# Tuning a minibinder against a CBS domain-containing protein

The target is a CBS domain-containing protein from Deinococcus. Its site is mostly helical and mixes nonpolar side chains with polar and charged ones.

Target sequence: MNVAALMTPSAVTVTPDHSLPDAARLMRVRGIRRLPVLDGSRLVGIVTDRDLREAMPGHLTTLSMWEATTQLAGVSVREVMRRSVVTTTPDADARDAAYTLLHRRIGGMPVVDDAGAVVGMLTVTDLLRDYARAPEAPADRSGVPDAPAQMEAHHE

Starting binder, 68 residues: SEIFDFSGKTIEQILQMLRAKRRALRRQGASQAEISAETVSFFEQAKAQGMSNDRLFMLMLIIFGDDQ

The two are predicted to dock like this:
């Protein structure tokens, strides 16, 4: 079983010049918590919903949070992204990739081909979705996987 | 000041509620300051009804992005 069989193909990505509101909107609209950052076709970073939340200074009131958000509108993905990106390949053993996610304490990583192009994302949700599709009968599998509609809404 | 009920609502429903309110204010000719004040009031109600600061912030980022 390899990463290509379990990954989410055609990863949703951003550029270094996208704003934090753009990244937050993409994460929300697509139901995802992390975005590879591409400069042209080259993977240059990764940004997560946690990175966005950590850009906010400590705040106590709803008004001060809203005011800080207006100041953050000028902050780019380049300024908050992680430049050291853990990746895997389509050919990698999915169990080895799962081990990497566990030991690095990360919820997902880009899948890159031998040319360095991002071809997908492998997430804990992808692995859990495959597990949750386990057949109900040992000798006669139905062939209709249990695909929970909102499994991706819970990745972290 | 309109009162909003957040119980049982999904995030998409909450965003849709706020976007609808902001659109209505724009159609009425409200200033940006008035729209911001109503947006803060909406989020104050969400917080009073149990929404976490982390969730408030992510929704604020999304709604601010609508202004771009």
């Amino acid at each position: 079983m390899n990463v290509a069989a379990l990954m989410t193909p055609s990863a949703v990505t951003v550029t270094p010049d996208h704003s934090l509101p753009d990244a937050a909107r993409l994460m929300r609209v697509r139901g995802i918590r992390r975005l590879p950052v591409l400069d042209g076709s080259r993977l240059v970073g990764i940004v997560t919903d946690r990175d966005l939340r950590e850009a906010m200074p400590g705040h106590l009131t709803t008004l001060s949070m809203w005011e800080a958000t207006t100041q953050l509108a000028g902050v780019s993905v380049r300024e908050v992204m992680r430049r050291s990106v853990v990746t895997t390949t389509p050919d990698a053993d999915a169990r080895d990739a799962a081990y990497t996610l566990l030991h690095r304490r990360i919820g997902g990583m880009p899948v890159v081909d031998d040319a360095g192009a991002v071809v997908g994302m492998l997430t804990v949700t992808d692995l859990l979705r495959d597990y949750a599709r386990a057949p109900e009968a040992p000798a006669d599998r139905s062939g209709v996987p249990d695909a929970p509609a909102q499994m991706e809404a819970h990745h972290e | 000041s309109e009162i909003f009920d957040f119980s049982g609502k999904t995030i998409e429903q909450i965003l849709q509620m706020l976007r609808a309110k902001r659109r209505a204010l724009r159609r009425q000719g409200a200033s940006q300051a008035e729209i911001s004040a109503e947006t803060v009031s909406f989020f104050e109600q969400a917080k009073a009804q149990g929404m976490s600061n982390d969730r408030l912030f992510m929704l604020m980022l999304i709604i601010f992005g609508d202004d771009q």

All structures and binding effects here are computed estimates, presumably sensible but never measured. Each trial mutates the working design, meaning the best binder so far, and mutations carry forward only where stated.

## Trial 1: methionine in place of Thr39

Problem: Would the Met39 variant bind better or worse than the starting design?

Solution: Far worse, by prediction. Thr39, on binder helix 2, rests against target Trp66. The longer methionine may crowd that ring, though the variant cannot be placed reliably.

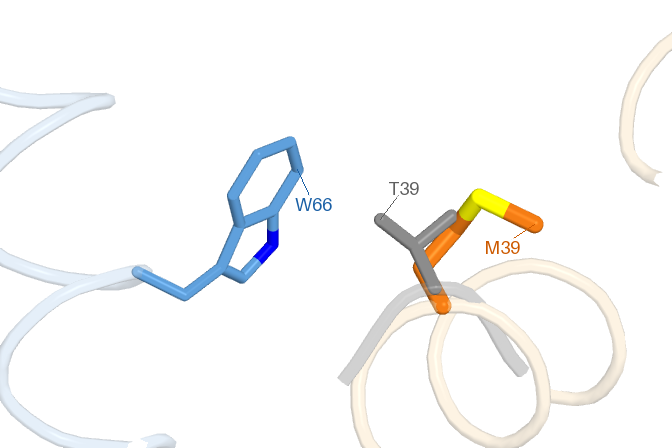
Methionine (orange) in place of Thr39 (gray) beside target Trp66 (blue), overlaid on the earlier pose. Throughout, dashed lines are the polar contacts of just the one model drawn; the text counts only contacts that most of the models share.

## Trial 2: aspartate in place of Leu56

Problem: Is aspartate here bad news for binding?

Solution: Yes, predicted binding suffers. Leu56, on binder helix 3, only grazes target Met65, and the variant's position is uncertain. Aspartate, a poor helix former, may unsettle the binder itself.

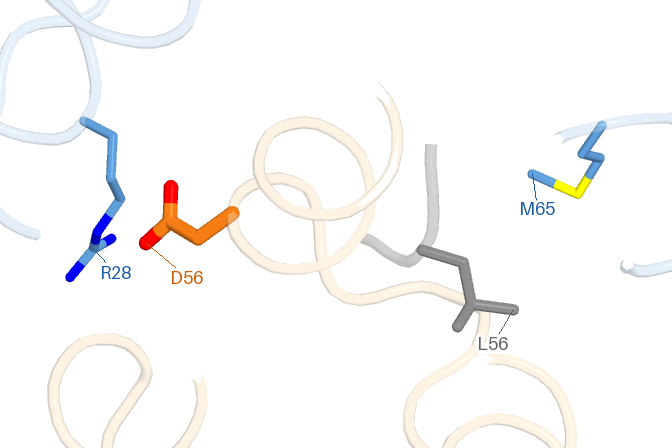
The Asp56 mutation, overlaid on the earlier pose, with target Arg28 and Met65.

## Trial 3: arginine in place of Glu44, aspartate in place of Leu61, isoleucine in place of Phe64

Problem: Is the binder improved by these mutations?

Solution: It appears not; predicted binding worsens greatly, with no dependable pose. Originally, Glu44 meets target Thr62, Phe64 covers target Trp66 and Thr69, and Leu61 sits among target Pro21, Ala24, Leu52 and Thr69. Charge in that last, largely nonpolar patch is a plausible but unisolated cause.

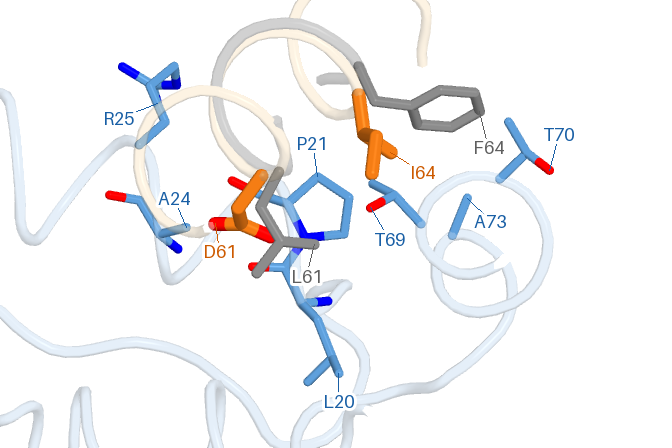
The Ile64 and Asp61 mutations, overlaid on the earlier pose, with target Pro21, Ala24 and Thr69.

## Trial 4: glutamate in place of Ile62

Problem: Would the Glu62 variant bind better or worse?

Solution: Better, by prediction, and it becomes the working design. Glutamate keeps isoleucine's contacts with target Ala24 and Arg28, reaches target Arg25, and forms a salt bridge to that same Arg28. An acid probably suits this positive edge of the site.

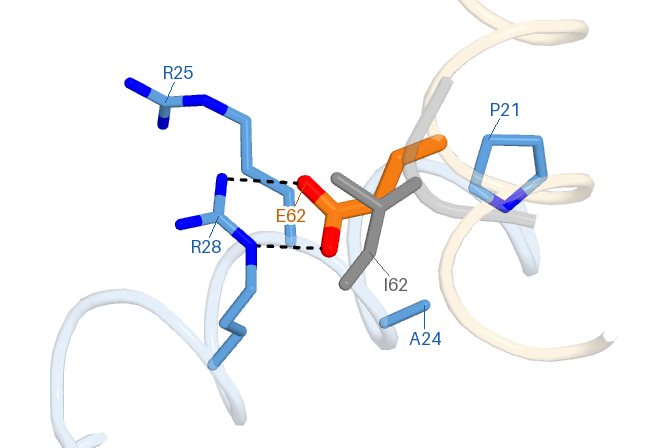
The Glu62 mutation with target Ala24, Arg25 and Arg28.

## Trial 5: phenylalanine in place of Leu61

Problem: Is phenylalanine here bad news?

Solution: Yes, predicted binding suffers badly. Leu61 nestles among target Pro21, Ala24, Thr69 and Leu72, whereas the variant finds no convincing placement. A rigid ring may not fit this hollow.

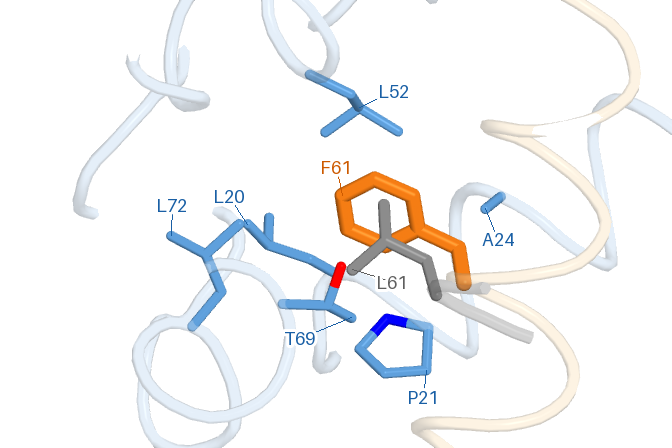
The Phe61 mutation, overlaid on the earlier pose, with target Pro21, Ala24 and Leu72.

## Trial 6: asparagine in place of Leu15

Problem: Is the binder improved by asparagine here?

Solution: It appears not; predicted binding worsens. Both side chains touch target Arg28 from binder helix 1, so the contacts offer little explanation. Leucine may support the helix better.

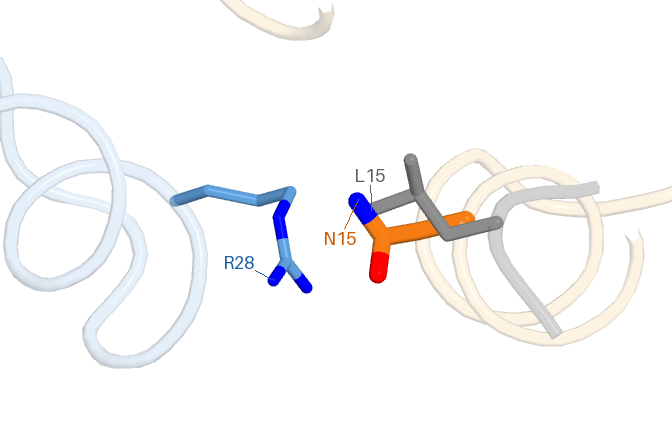
The Asn15 mutation with target Arg28.

## Trial 7: isoleucine in place of Met60

Problem: Would the Ile60 variant bind better or worse?

Solution: Far worse, as modelled. Met60 lies against target Thr62, Met65, Trp66 and Thr69; the variant's contacts are uncertain. Isoleucine branches next to the backbone and may fit poorly against this target helix.

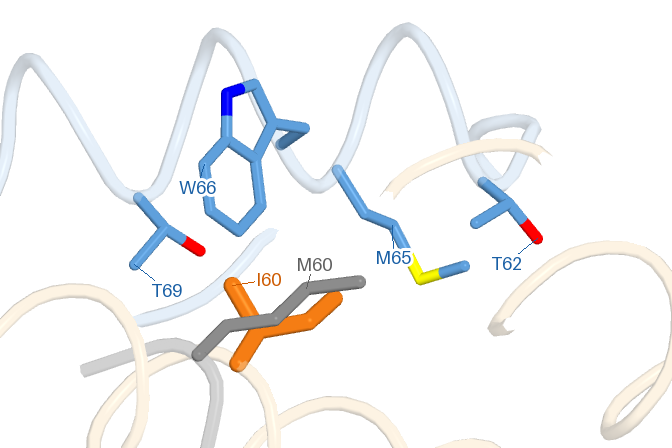
The Ile60 mutation with target Thr62, Met65, Trp66 and Thr69.

## Trial 8: aspartate in place of Lys47, histidine in place of Asp54, phenylalanine in place of Glu62

Problem: Is this combination bad news?

Solution: Yes, predicted binding falls sharply, leaving no trustworthy pose. Lys47 hardly reaches the target, but Asp54 and Glu62 form salt bridges with target Arg53 and Arg28, respectively. Removing both acids probably hurts, though their effects cannot be separated.

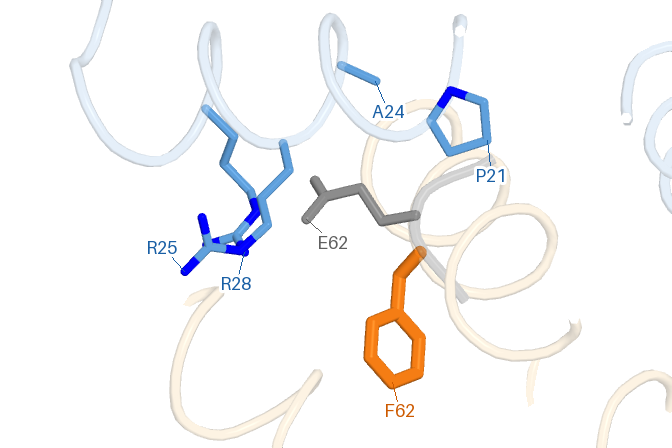
The Phe62 mutation, overlaid on the earlier pose, with target Arg25 and Arg28.

## Trial 9: aspartate in place of Ile11

Problem: Is the binder improved by aspartate here?

Solution: It appears so; predicted binding rises, and Asp11 joins the working design. Isoleucine only brushes target Arg28, while aspartate settles against it. Opposite charges may help, although no salt bridge is modelled for this pair.

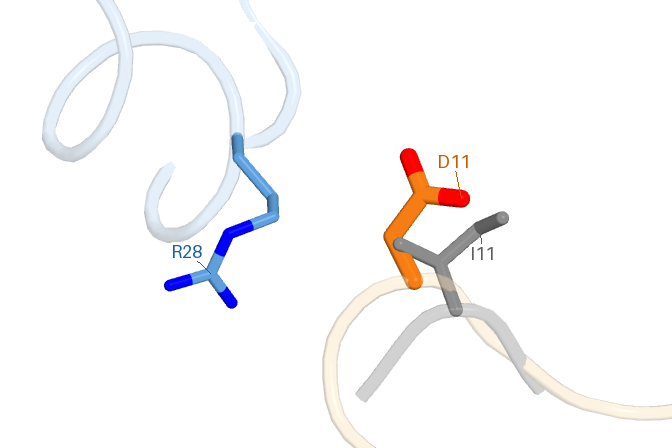
The Asp11 mutation with target Arg28.

## Trial 10: isoleucine in place of Val40, isoleucine in place of Phe57, tyrosine in place of Phe64

Problem: Would this variant bind better or worse?

Solution: Neither; predicted binding is about the same. Ile40 keeps valine's partners, Ile57 trades target Leu52 and Leu72 for Met65, and Tyr64 leaves target Pro21 but hydrogen-bonds to the backbone of target Ala73. Binder Leu61 also loses contacts, so gains and losses may cancel.

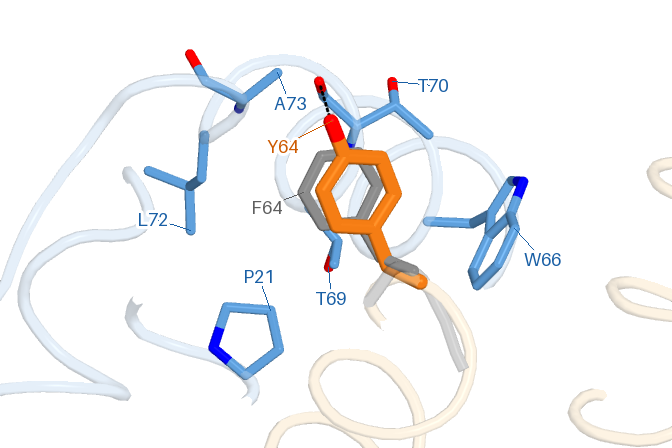
The Tyr64 mutation with target Thr69, Thr70 and Ala73.

## Trial 11: alanine in place of each of Lys47, Met60 and Phe64

Problem: Are these alanines bad news?

Solution: No, good news: predicted binding rises greatly, and all three enter the working design. Position 47 gives up only marginal contacts. Ala60 exchanges target Thr62 for Thr69, and Ala64 exchanges target Pro21 and Ala73 for Trp66.

Elsewhere, binder Val40, Phe43 and Leu61 gain target Thr62, Trp66 and Leu72, respectively. Smaller side chains may let the helices seat more snugly, but no single alanine can be credited.

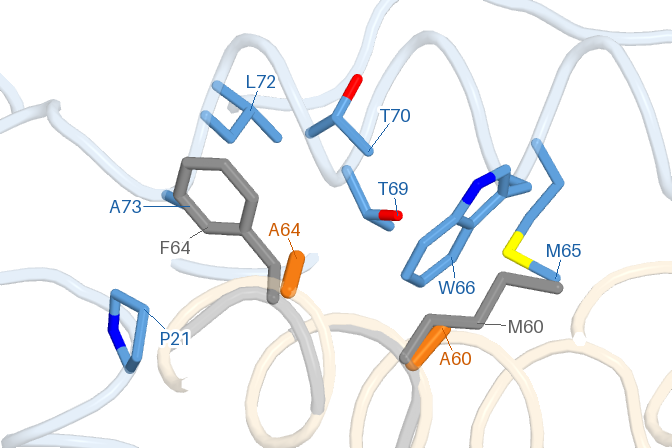
The Ala64 and Ala60 mutations with target Met65, Trp66, Thr69 and Thr70.

## Trial 12: methionine in place of Glu44, methionine in place of Leu61, valine in place of Ala64

Problem: Is the binder improved by these mutations?

Solution: It appears not; predicted binding is far worse. Met44 still meets target Thr62, Met61 adds target Ala24 and Thr69, and Val64 adds target Ala73. However, binder Val40 and Phe57 lose target Thr62 and Thr69, respectively, so added bulk may disturb the wider fit.

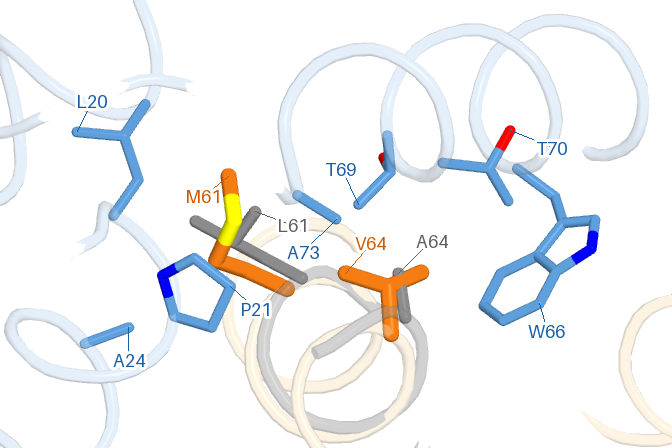
The Met61 and Val64 mutations with target Ala24, Thr69 and Ala73.

## Trial 13: glutamine in place of Phe57

Problem: Would the Gln57 variant bind better or worse?

Solution: Neither; the prediction is about level. Glutamine keeps target Arg53 and Met56 and adds His59, while losing Leu52, Thr69 and Leu72. The aromatic ring seems dispensable.

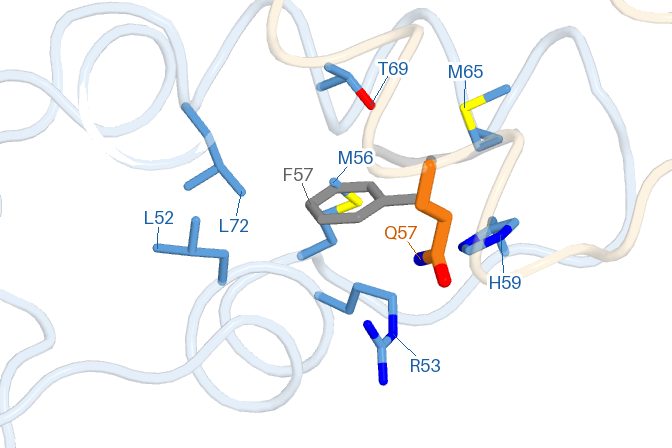
The Gln57 mutation with target Arg53, Met56 and His59.

## Trial 14: glutamate in place of Phe43, isoleucine in place of Leu56, valine in place of Leu61

Problem: Is this set bad news?

Solution: Yes, predicted binding suffers. Glu43 adds a hydrogen bond to the backbone of target Trp66, Ile56 engages target Met65, and Val61 trades target Leu20 and Leu72 for Thr69. Binder Val40 and Glu44 both lose target Thr62. The lost packing may outweigh the gains.

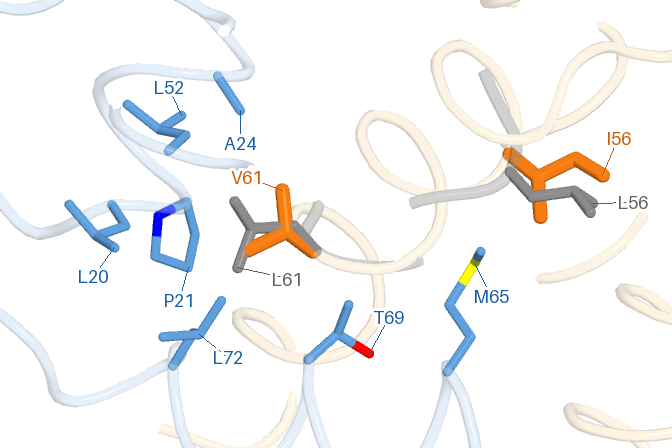
The Val61 and Ile56 mutations with target Pro21, Met65 and Thr69.

## Trial 15: histidine in place of Gln68

Problem: Is the binder improved by histidine here?

Solution: It appears not; predicted binding hardly changes. Histidine keeps target Ala73 and adds Gly74, but the binder's terminal loop may be too mobile to benefit.

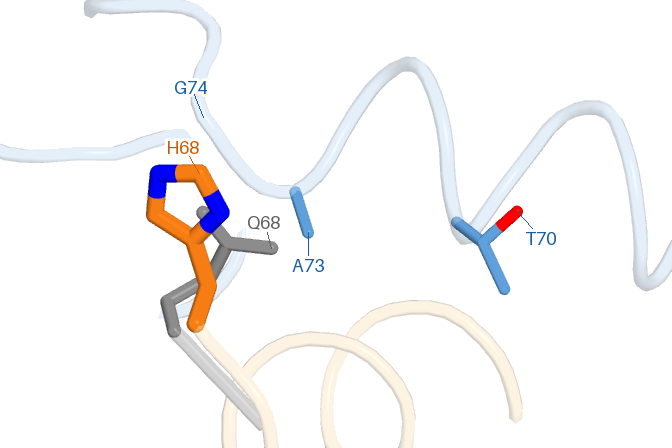
The His68 mutation with target Ala73 and Gly74.

## Trial 16: arginine in place of Phe43

Problem: Would the Arg43 variant bind better or worse?

Solution: Far worse, by prediction. Phe43 lies against target Met65 and Trp66; arginine retains only the latter. Binder helix 2 also loses target Thr62 and Leu63, as in the Glu43 variant, suggesting that either charge here disrupts its packing.

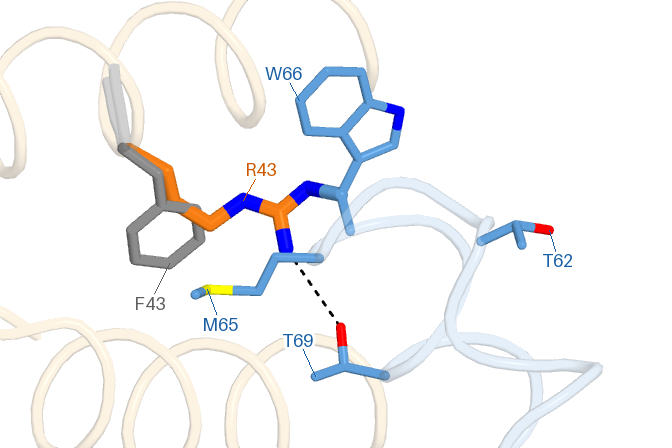
The Arg43 mutation with target Thr62, Met65 and Trp66.

## Trial 17: tryptophan in place of Gly65

Problem: Is tryptophan here bad news?

Solution: Yes, predicted binding drops steeply. Glycine skims target Pro21 and Ala73, while tryptophan presses on both and on target Ser19. Binder Met58 and Glu62 lose target Asp49 and Ala24, respectively, so the ring may act as a wedge.

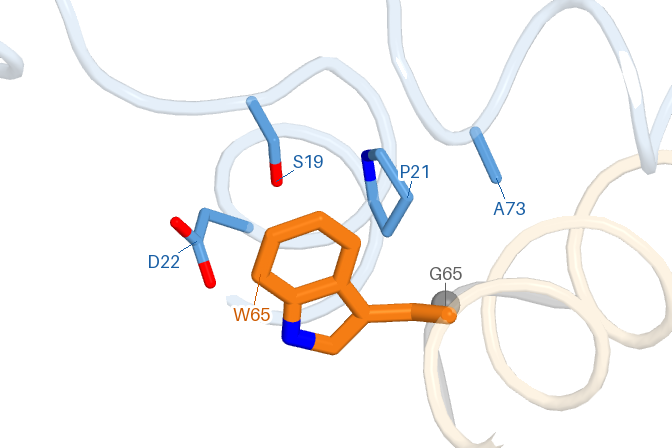
The Trp65 mutation with target Ser19, Pro21 and Ala73.

## Trial 18: tyrosine in place of Leu56, lysine in place of Glu62, alanine in place of Gly65

Problem: Is the binder improved by this combination?

Solution: It appears not; predicted binding is far worse, and the placement is unreliable. Leu56 and Gly65 make only glancing contacts, whereas Glu62 pairs with target Arg28. Lysine is plausibly repelled there, though the other mutations may contribute.

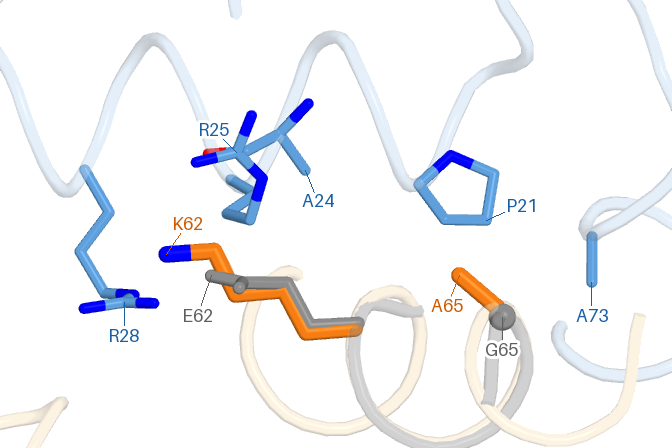
The Lys62 and Ala65 mutations, overlaid on the earlier pose, with target Pro21, Arg25 and Arg28.

## Trial 19: arginine in place of Phe57, aspartate in place of Glu62, asparagine in place of Gly65

Problem: Would this variant bind better or worse?

Solution: Far worse, as modelled. Arg57 hydrogen-bonds to the backbone of target Pro57 and Gly58, Asp62 forms salt bridges with target Arg25 and Arg28, and Asn65 hydrogen-bonds to target Asp22. Yet position 57 loses target Leu52, Thr69 and Leu72, and position 62 loses target Ala24. The new polar bonds may not repay the cost of shedding water and packing.

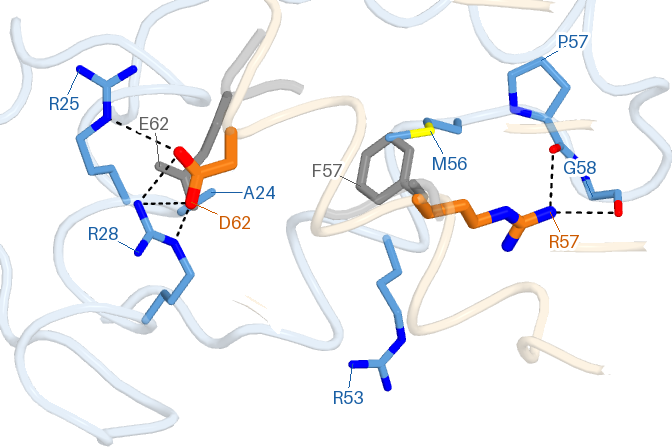
The Arg57 and Asp62 mutations with target Arg25, Arg28, Pro57 and Gly58.

## The final design

The best design overall comes from trial 11 and is predicted to bind far better than the start. It carries aspartate in place of Ile11, glutamate in place of Ile62, and alanine in place of Lys47, Met60 and Phe64.

Final sequence: SEIFDFSGKTDEQILQMLRAKRRALRRQGASQAEISAETVSFFEQAAAQGMSNDRLFMLALEIAGDDQ

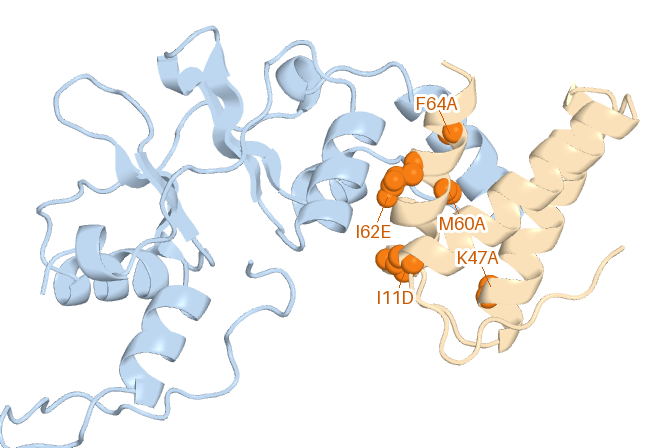
The final complex, with the target pale blue, the binder pale orange and mutated side chains as orange spheres.

## What this target wants

The predictions favor acids facing the target's arginines: binder Asp11 and Glu62 near target Arg28, and probably binder Asp54 at target Arg53, although that acid is never varied alone.

Around target Trp66, they favor binder Thr39 and Phe43, with alanines at 60 and 64, whose support comes jointly with Ala47. Binder Leu61 suits the hollow formed by target Leu20, Pro21 and Leu72, and every variant replacing it fares worse. Leucines at binder 15 and 56 are worth keeping, while positions 57 and 68 tolerate some change.

The predictions disfavor charge at binder 43, isoleucine at 60, and added bulk at 39, 61 or 65. Extra contacts or hydrogen bonds are no assurance of better predicted binding when they disturb the surrounding fit.